The target is a YlxR family protein from Solirubrobacterales.

Target sequence: MRTCAGCGRRAPRADLHRFARVNGALVPDPAAVLPGRGAWLHESQQCFAAAVSRRGFQRAFRGPVHIPQNIVDSTHTWPRSASTS

Starting nanobody (VHH), numbered sequentially along the chain: QVQLVESGGGSAQPGGSLRLSCAVSGSTYGILSVGWFRQAPGKQRELVARINVFFGATNYADSVKGRFTISRDNGWNTVYLQSNSLKPEDSAVYYCNVISPIIGTDSTYDYWGQGTQVTVSS

The two are predicted to dock like this:
């Protein structure tokens, strides 16, 4: 059981996606292989937005974390291919 | 970094099926999107199907909707394209694509496989 960083509800780890902090930045870790403290969220736009707006990632990591624009963009649009311009 | 190897290409009759696979290895953290693109001779590379890591949302080219299905395993080690009801116009080299963040920046990398040929007889 883990607490969702967005909605604050507890859920089995299998129902949540893991994020890690690497060099101070938020990184998706869907395979849960990165070391360190994790933040866990439901697979929903609502839970991601709540984690951002209510500092849920900062609470989960117990410290500062930068949320890269490419992560934010991925929650409501498709990431652009740099090589296909 | 990330390495991609496609397999499952080959020849098919019209109406037939092929299942393409993409093995994903190397540094695998930070995947944002996985997808399949294709390029026929003399044409631009085009999106076929892609899947968003955050929500599992899929996006398909209109020309393949209802016929092709993108999927993946739980660990994102393998990405699949189930290609049904194949048509001669589906003939192309199919490329696996992964988009990953560049850690510590707001930029991304594209990773591409070498491609696998799909040929549907006319």
């Amino acid at each position: 059981m883990r607490t969702c960083a967005g909605c604050g509800r507890r859920a089995p780890r299998a129902d949540l996606h893991r994020f890690a902090r690497v060099n101070g930045a938020l990184v998706p870790d869907p395979a849960a292989v990165l070391p360190g403290r994790g933040a866990w969220l439901h697979e929903s736009q609502q839970c991601f937005a709540a984690a951002v707006s209510r500092r849920g990632f900062q609470r989960a990591f117990r410290g500062p974390v930068h949320i890269p624009q490419n992560i934010v963009d991925s929650t409501h649009t498709w990431p652009r291919s740099a090589s296909t311009s | 970094q990330v390495q991609l190897v496609e397999s499952g290409g080959g020849s098919a009759q019209p109406g037939g099926s092929l299942r393409l696979s993409c093995a994903v290895s190397g540094s695998t953290y930070g995947i944002l999107s996985v997808g399949w693109f294709r390029q026929a001779p003399g044409k631009q590379r085009e999106l076929v199907a892609r899947i968003n890591v955050f929500f599992g949302a899929t996006n398909y080219a209109d020309s393949v909707k209802g016929r092709f299905t993108i999927s993946r395993d739980n660990g994102w080690n393998t990405v699949y394209l189930q290609s049904n009801s194949l048509k001669p116009e589906d003939s192309a080299v199919y490329y696996c694509n992964v988009i990953s963040p560049i850690i510590g920046t707001d930029s991304t990398y594209d990773y591409w496989g070498q491609g696998t040929q799909v040929t549907v007889s006319s």

All structures and changes in binding described here come from computation, not experiment.

## Candidate 1

D106→Q alters a CDR3 aspartate that rests against target P68 and Q69 and hydrogen-bonds to the Q69 backbone. The substitution is predicted to weaken binding, so the starting design remains the reference. No reliable complex emerges, leaving open whether the longer side chain or the lost charge matters.

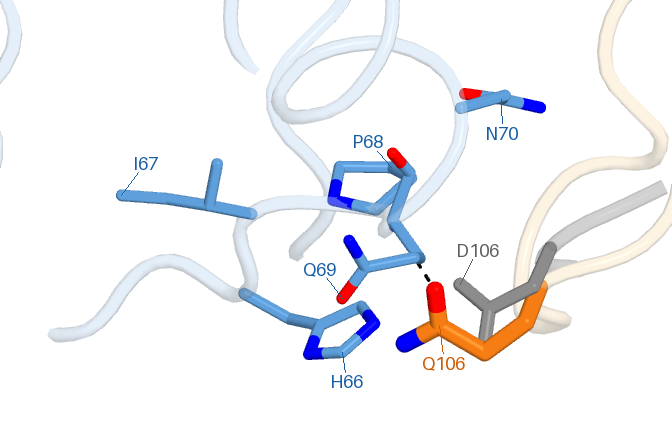
D106→Q near target P68, Q69 and N70, with the old side chain in gray, the new one in orange and target residues in blue. Each close-up shows one of several predicted models, with close polar atoms joined by dashes; the text follows the consensus of the predictions, so the two can differ.

## Candidate 2

In N52→M + I102→T + T105→G, the CDR2 asparagine hydrogen-bonds to the backbone of target S74 and lies against W78. Both CDR3 residues graze target N70, and T105 also brushes P68. The candidate underperforms in silico and is dropped. Its placement is uncertain, but methionine cannot reproduce asparagine's side-chain hydrogen bonding, which may contribute.

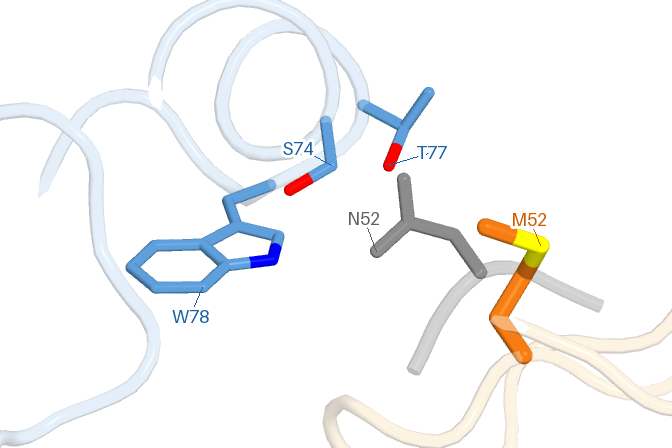
N52→M beside target S74, T77 and W78.

## Candidate 3

I99→P + I103→V replaces two CDR3 isoleucines, the first contacting target P79 and S81, the second target V22 and V27. The pair is predicted to be damaging, and the reference stands. With no dependable pose, a backbone constrained by proline and a shorter reach toward the target's valines are both possible causes.

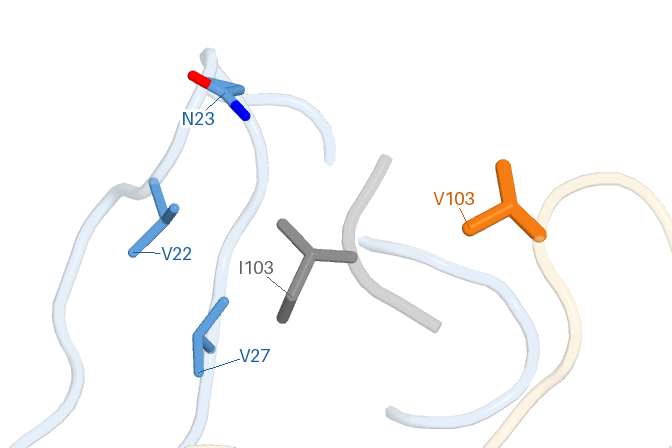
I103→V laid onto the reference pose, near target V22, N23 and V27.

## Candidate 4

N52→H + G56→N changes the CDR2 asparagine that engages target S74 and W78, along with a glycine at the fringe of target E43. Binding is predicted to weaken, and neither substitution is kept. The model cannot place this candidate with confidence. Histidine may fit the asparagine's site poorly, or the loop may need glycine's flexibility.

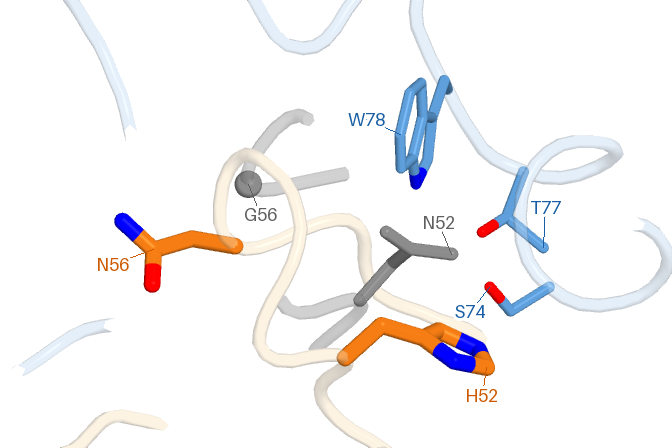
N52→H + G56→N, shown with target S74, T77 and W78.

## Candidate 5

I102→T + T105→G + T108→D centres on target N70, which T108 lies against and the other two residues only skim. This combination is predicted to be harmful and is set aside. No trustworthy pose is obtained. The substitutions shared with candidate 2 may be costly themselves, though the added negative charge is an equally plausible cause.

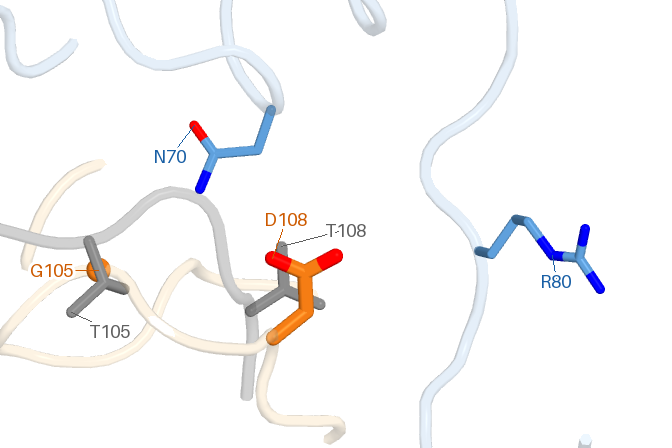
T108→D and T105→G laid onto the reference pose, near target N70 and R80.

## Candidate 6

S33→I + V53→I + P101→A spans all three CDRs. S33 contacts target P79, V53 contacts target P30, and P101 grazes target N70. The candidate outperforms the starting design in silico and becomes the reference.

I33 now lies against target S74 and W78. I53 keeps target P30 and adds packing and a backbone hydrogen bond with H17, while A101 remains peripheral. Elsewhere, binder L32 reaches target S74, framework R72 forms a salt bridge with target E43, and the T105 backbone bonds to target N70. Binder I99 loses target P79, and D110 loses its packing on target S81 and its bond to A82. Better nonpolar coverage of the target's tryptophan could help, but no single substitution can be credited.

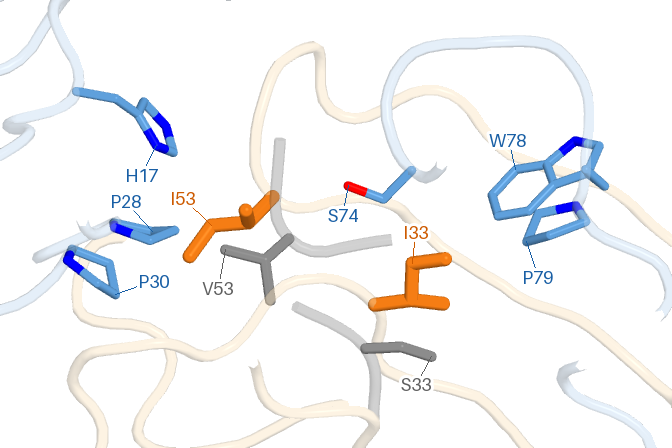
V53→I and S33→I among target H17, P30, S74, W78 and P79.

## Candidate 7

D106→Q is applied to the new reference, where the aspartate touches target Q69 and hydrogen-bonds to its backbone. The predicted effect is harmful, so D106 stays. Glutamine preserves both interactions, reaches target P68 and adds a hydrogen bond to H66. These contacts do not explain the decline.

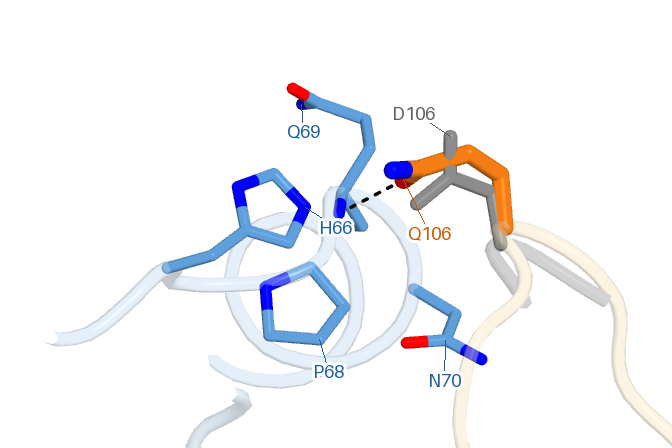
D106→Q alongside target H66, P68, Q69 and N70.

## Candidate 8

T105→Y + D106→Q changes CDR3 neighbours that hydrogen-bond to the target, T105 through its backbone to N70 and D106 to the backbone of Q69. Binding is predicted to weaken sharply, and the pair is discarded. The binding geometry is unresolved. Glutamine is a likely contributor, given its effect alone, but tyrosine's share is unknown.

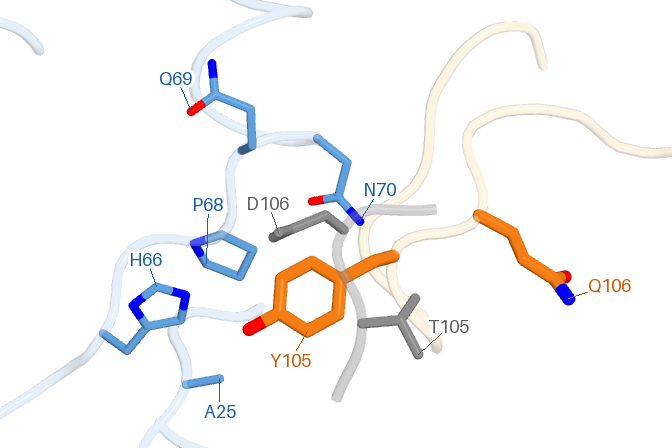
D106→Q and T105→Y laid onto the reference pose, near target H66, P68, Q69 and N70.

## Candidate 9

I33→S + T105→Y restores the original serine where isoleucine meets target S74 and W78, and enlarges the residue whose backbone bonds to target N70. The result underperforms in silico, leaving the reference unchanged. No reliable pose is available. Serine offers the target's tryptophan little nonpolar surface, a possible cause that this pairing does not isolate.

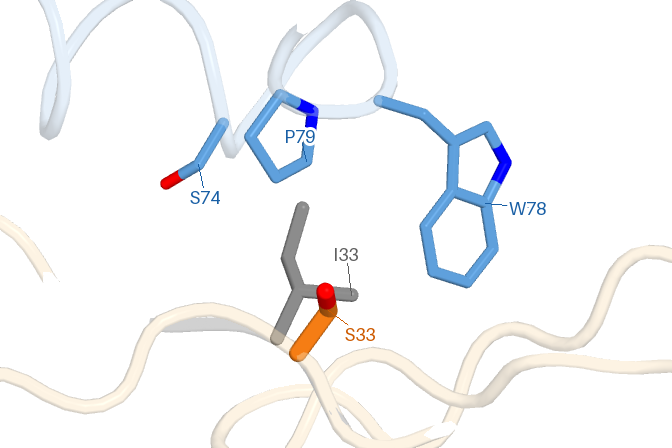
I33→S beside target S74, W78 and P79.

## Candidate 10

In I53→V + D106→Q, the isoleucine contacts target H17 and P30, with a backbone hydrogen bond to H17, and the aspartate engages target Q69. The combination is predicted to be damaging and is not retained. V53 keeps the isoleucine's contacts and Q106 bonds to the backbones of target Q69 and N70, but binder F54 loses target F48. Since D106→Q also underperforms alone, it is the likelier cause.

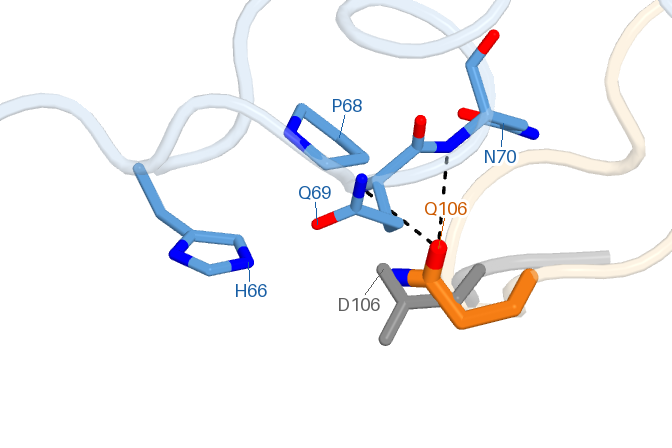
D106→Q next to target H66, P68, Q69 and N70.

## Candidate 11

F55→L + T105→Y replaces a CDR2 phenylalanine spread across target E43, S44, Q45, F48 and T75, together with the threonine whose backbone bonds to target N70. The pair is predicted to strengthen binding greatly, and this candidate becomes the reference.

L55 keeps a more compact footprint on target Q45, F48 and T75, and its neighbour F54 trades target S74 for H17. Y105 preserves the backbone bond, which needs no particular side chain. Leucine may fit more easily against the target's helices than a rigid ring does, although neither substitution is tested alone. Tyrosine, also present in candidates 8 and 9, is evidently compatible with a favorable prediction.

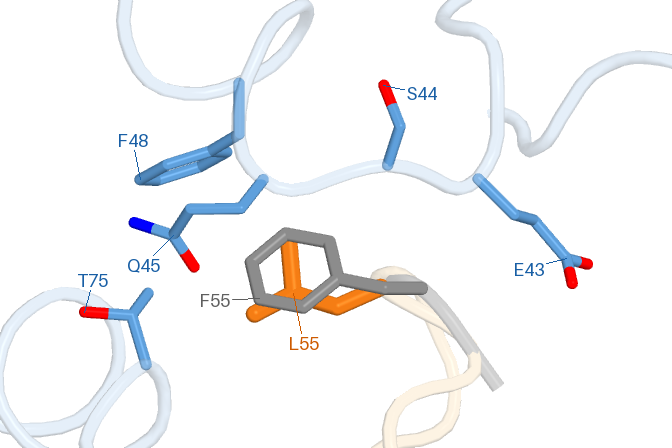
F55→L among target E43, S44, Q45, F48 and T75.

## Candidate 12

I53→V, now alone, shortens the CDR2 residue that touches target H17 and P30 and bonds to H17 through its backbone. The substitution is predicted to be advantageous and is carried into the reference. V53 retains only target P30, which binder I31 now also contacts. The smaller side chain may let the loops settle around this proline. The result also suggests that the gain in candidate 6 came from its other substitutions.

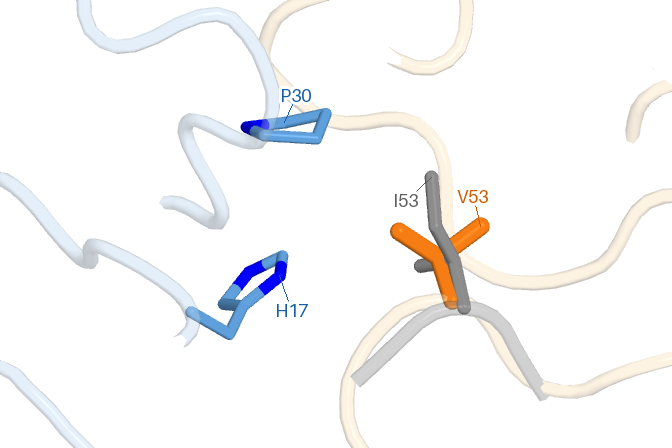
I53→V beside target H17 and P30.

## Candidate 13

G30→Y + F54→V + L55→H alters CDR1 and CDR2. G30 and L55 form backbone-to-backbone hydrogen bonds with target P28 and S44, respectively. F54 sits among target H17, F19, P28, F48, I71 and T75, and L55 also contacts target Q45, F48 and T75. The candidate underperforms severely in silico and is dropped.

The complex cannot be modelled reliably. Valine may underfill the largely hydrophobic pocket, histidine brings polarity beside it, and tyrosine may crowd a close backbone approach. These effects cannot be separated.

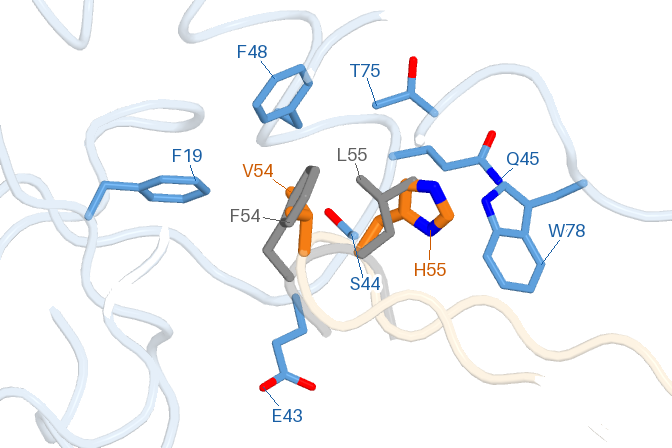
F54→V and L55→H laid onto the reference pose, near target F19, S44, Q45, F48 and T75.

## Candidate 14

A101→Y puts a large aromatic residue at a CDR3 position that only brushes target N70. It is predicted to be very harmful, so alanine stays. The tyrosine contacts target P68 and N70, and binder T108 also reaches N70. However, binder L32 and the Y105 backbone lose their interactions with that residue, and I31 leaves target P30. The ring probably displaces neighbouring loops from more useful contacts.

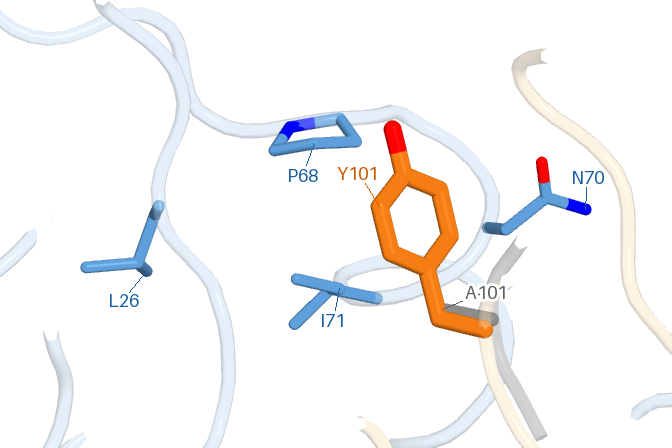
A101→Y near target L26, P68, N70 and I71.

## Candidate 15

R50→M replaces a CDR2 arginine that lies against target T77 and W78 and hydrogen-bonds to both the side chain and backbone of T77. A large loss of binding is predicted, and R50 is retained. Although no credible pose results, the likely reason is that methionine supplies nonpolar length without arginine's charge or hydrogen-bond donors.

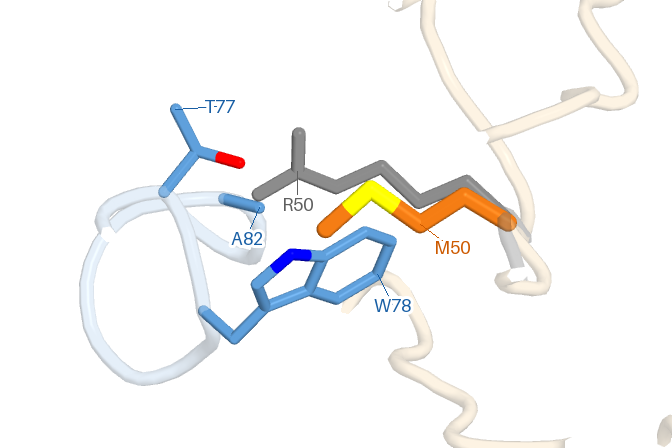
R50→M laid onto the reference pose, near target T77, W78 and A82.

## Candidate 16

N52→G + F54→I removes the asparagine that engages target S74 and W78 and the ring in the pocket around target F19 and F48. The pair is predicted to weaken binding, and the reference holds.

G52 loses the hydrogen bond and scarcely reaches target W78. I54 keeps target F19, P28, F48 and T75 but loses H17 and I71. Binder I33 and L55 gain packing on target P79 and S44, respectively, while R50 and L55 lose their bonds to the backbones of target T77 and S44. Both smaller residues may loosen the seating of CDR2.

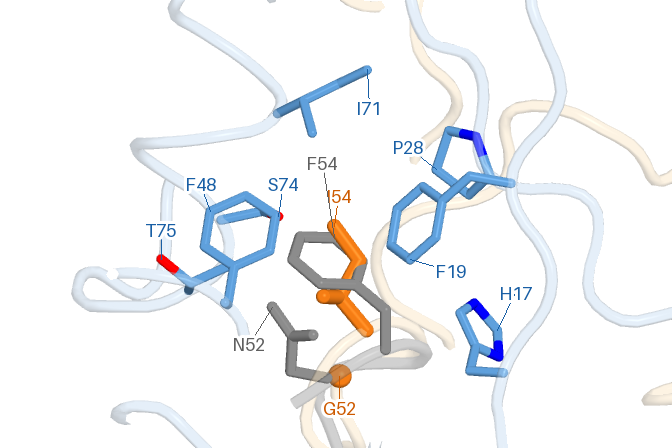
F54→I and N52→G among target H17, F19, F48, I71, S74 and T75.

## Candidate 17

A57→P changes a CDR2 alanine resting on target W78. The substitution is predicted to be highly damaging and is not adopted. No well-defined complex is found. Proline restricts the backbone and removes its amide hydrogen, which could distort the loop carrying F54 and L55.

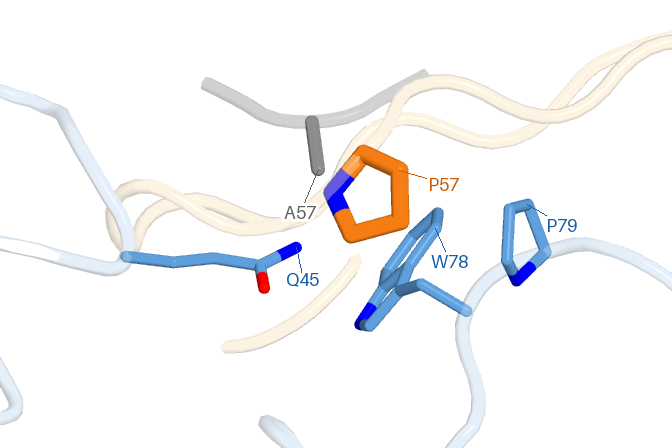
A57→P laid onto the reference pose, near target Q45, W78 and P79.

## Final design and target preferences

Candidate 12 is the best design overall. It carries S33→I + F55→L + P101→A + T105→Y, has a confidently modelled interface and far outperforms the starting design in silico.

Final sequence: QVQLVESGGGSAQPGGSLRLSCAVSGSTYGILIVGWFRQAPGKQRELVARINVFLGATNYADSVKGRFTISRDNGWNTVYLQSNSLKPEDSAVYYCNVISAIIGYDSTYDYWGQGTQVTVSS

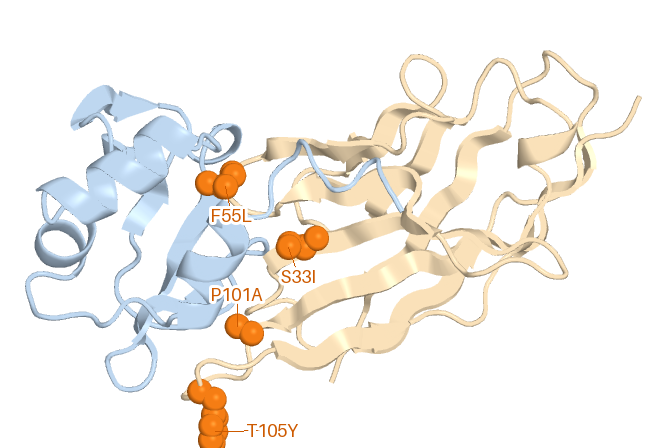
The final complex, with the target in pale blue, the binder in pale orange and side chains that differ from the start as orange spheres.

The predictions favor an interface built around CDR2. Binder F54 fills the pocket formed by target H17, F19, P28, F48, I71 and T75, with a compact hydrophobic leucine beside it at 55 and valine at 53 against target P30. Target W78 is covered by binder I33, R50, N52, A57 and N59. Here the favored pattern combines nonpolar packing with hydrogen bonds, from R50 to target T77 and from N52 to the backbone of target S74. Framework R72 adds a salt bridge to target E43.

In CDR3, the predictions favor a small residue at 101, aspartate at 106 against target Q69, and room for the backbones of Y105 and S107 to bond to target N70. Binder I103 covers target V22 and V27, and G30 in CDR1 bonds to the backbone of target P28.

The clearest things to avoid, each predicted to be harmful alone, are methionine at 50, proline at 57, tyrosine at 101 and glutamine at 106. Replacing N52 or shrinking F54 is also disfavored, though only tested in combinations. At this site, extra bulk or an added hydrogen bond does not by itself improve predicted binding.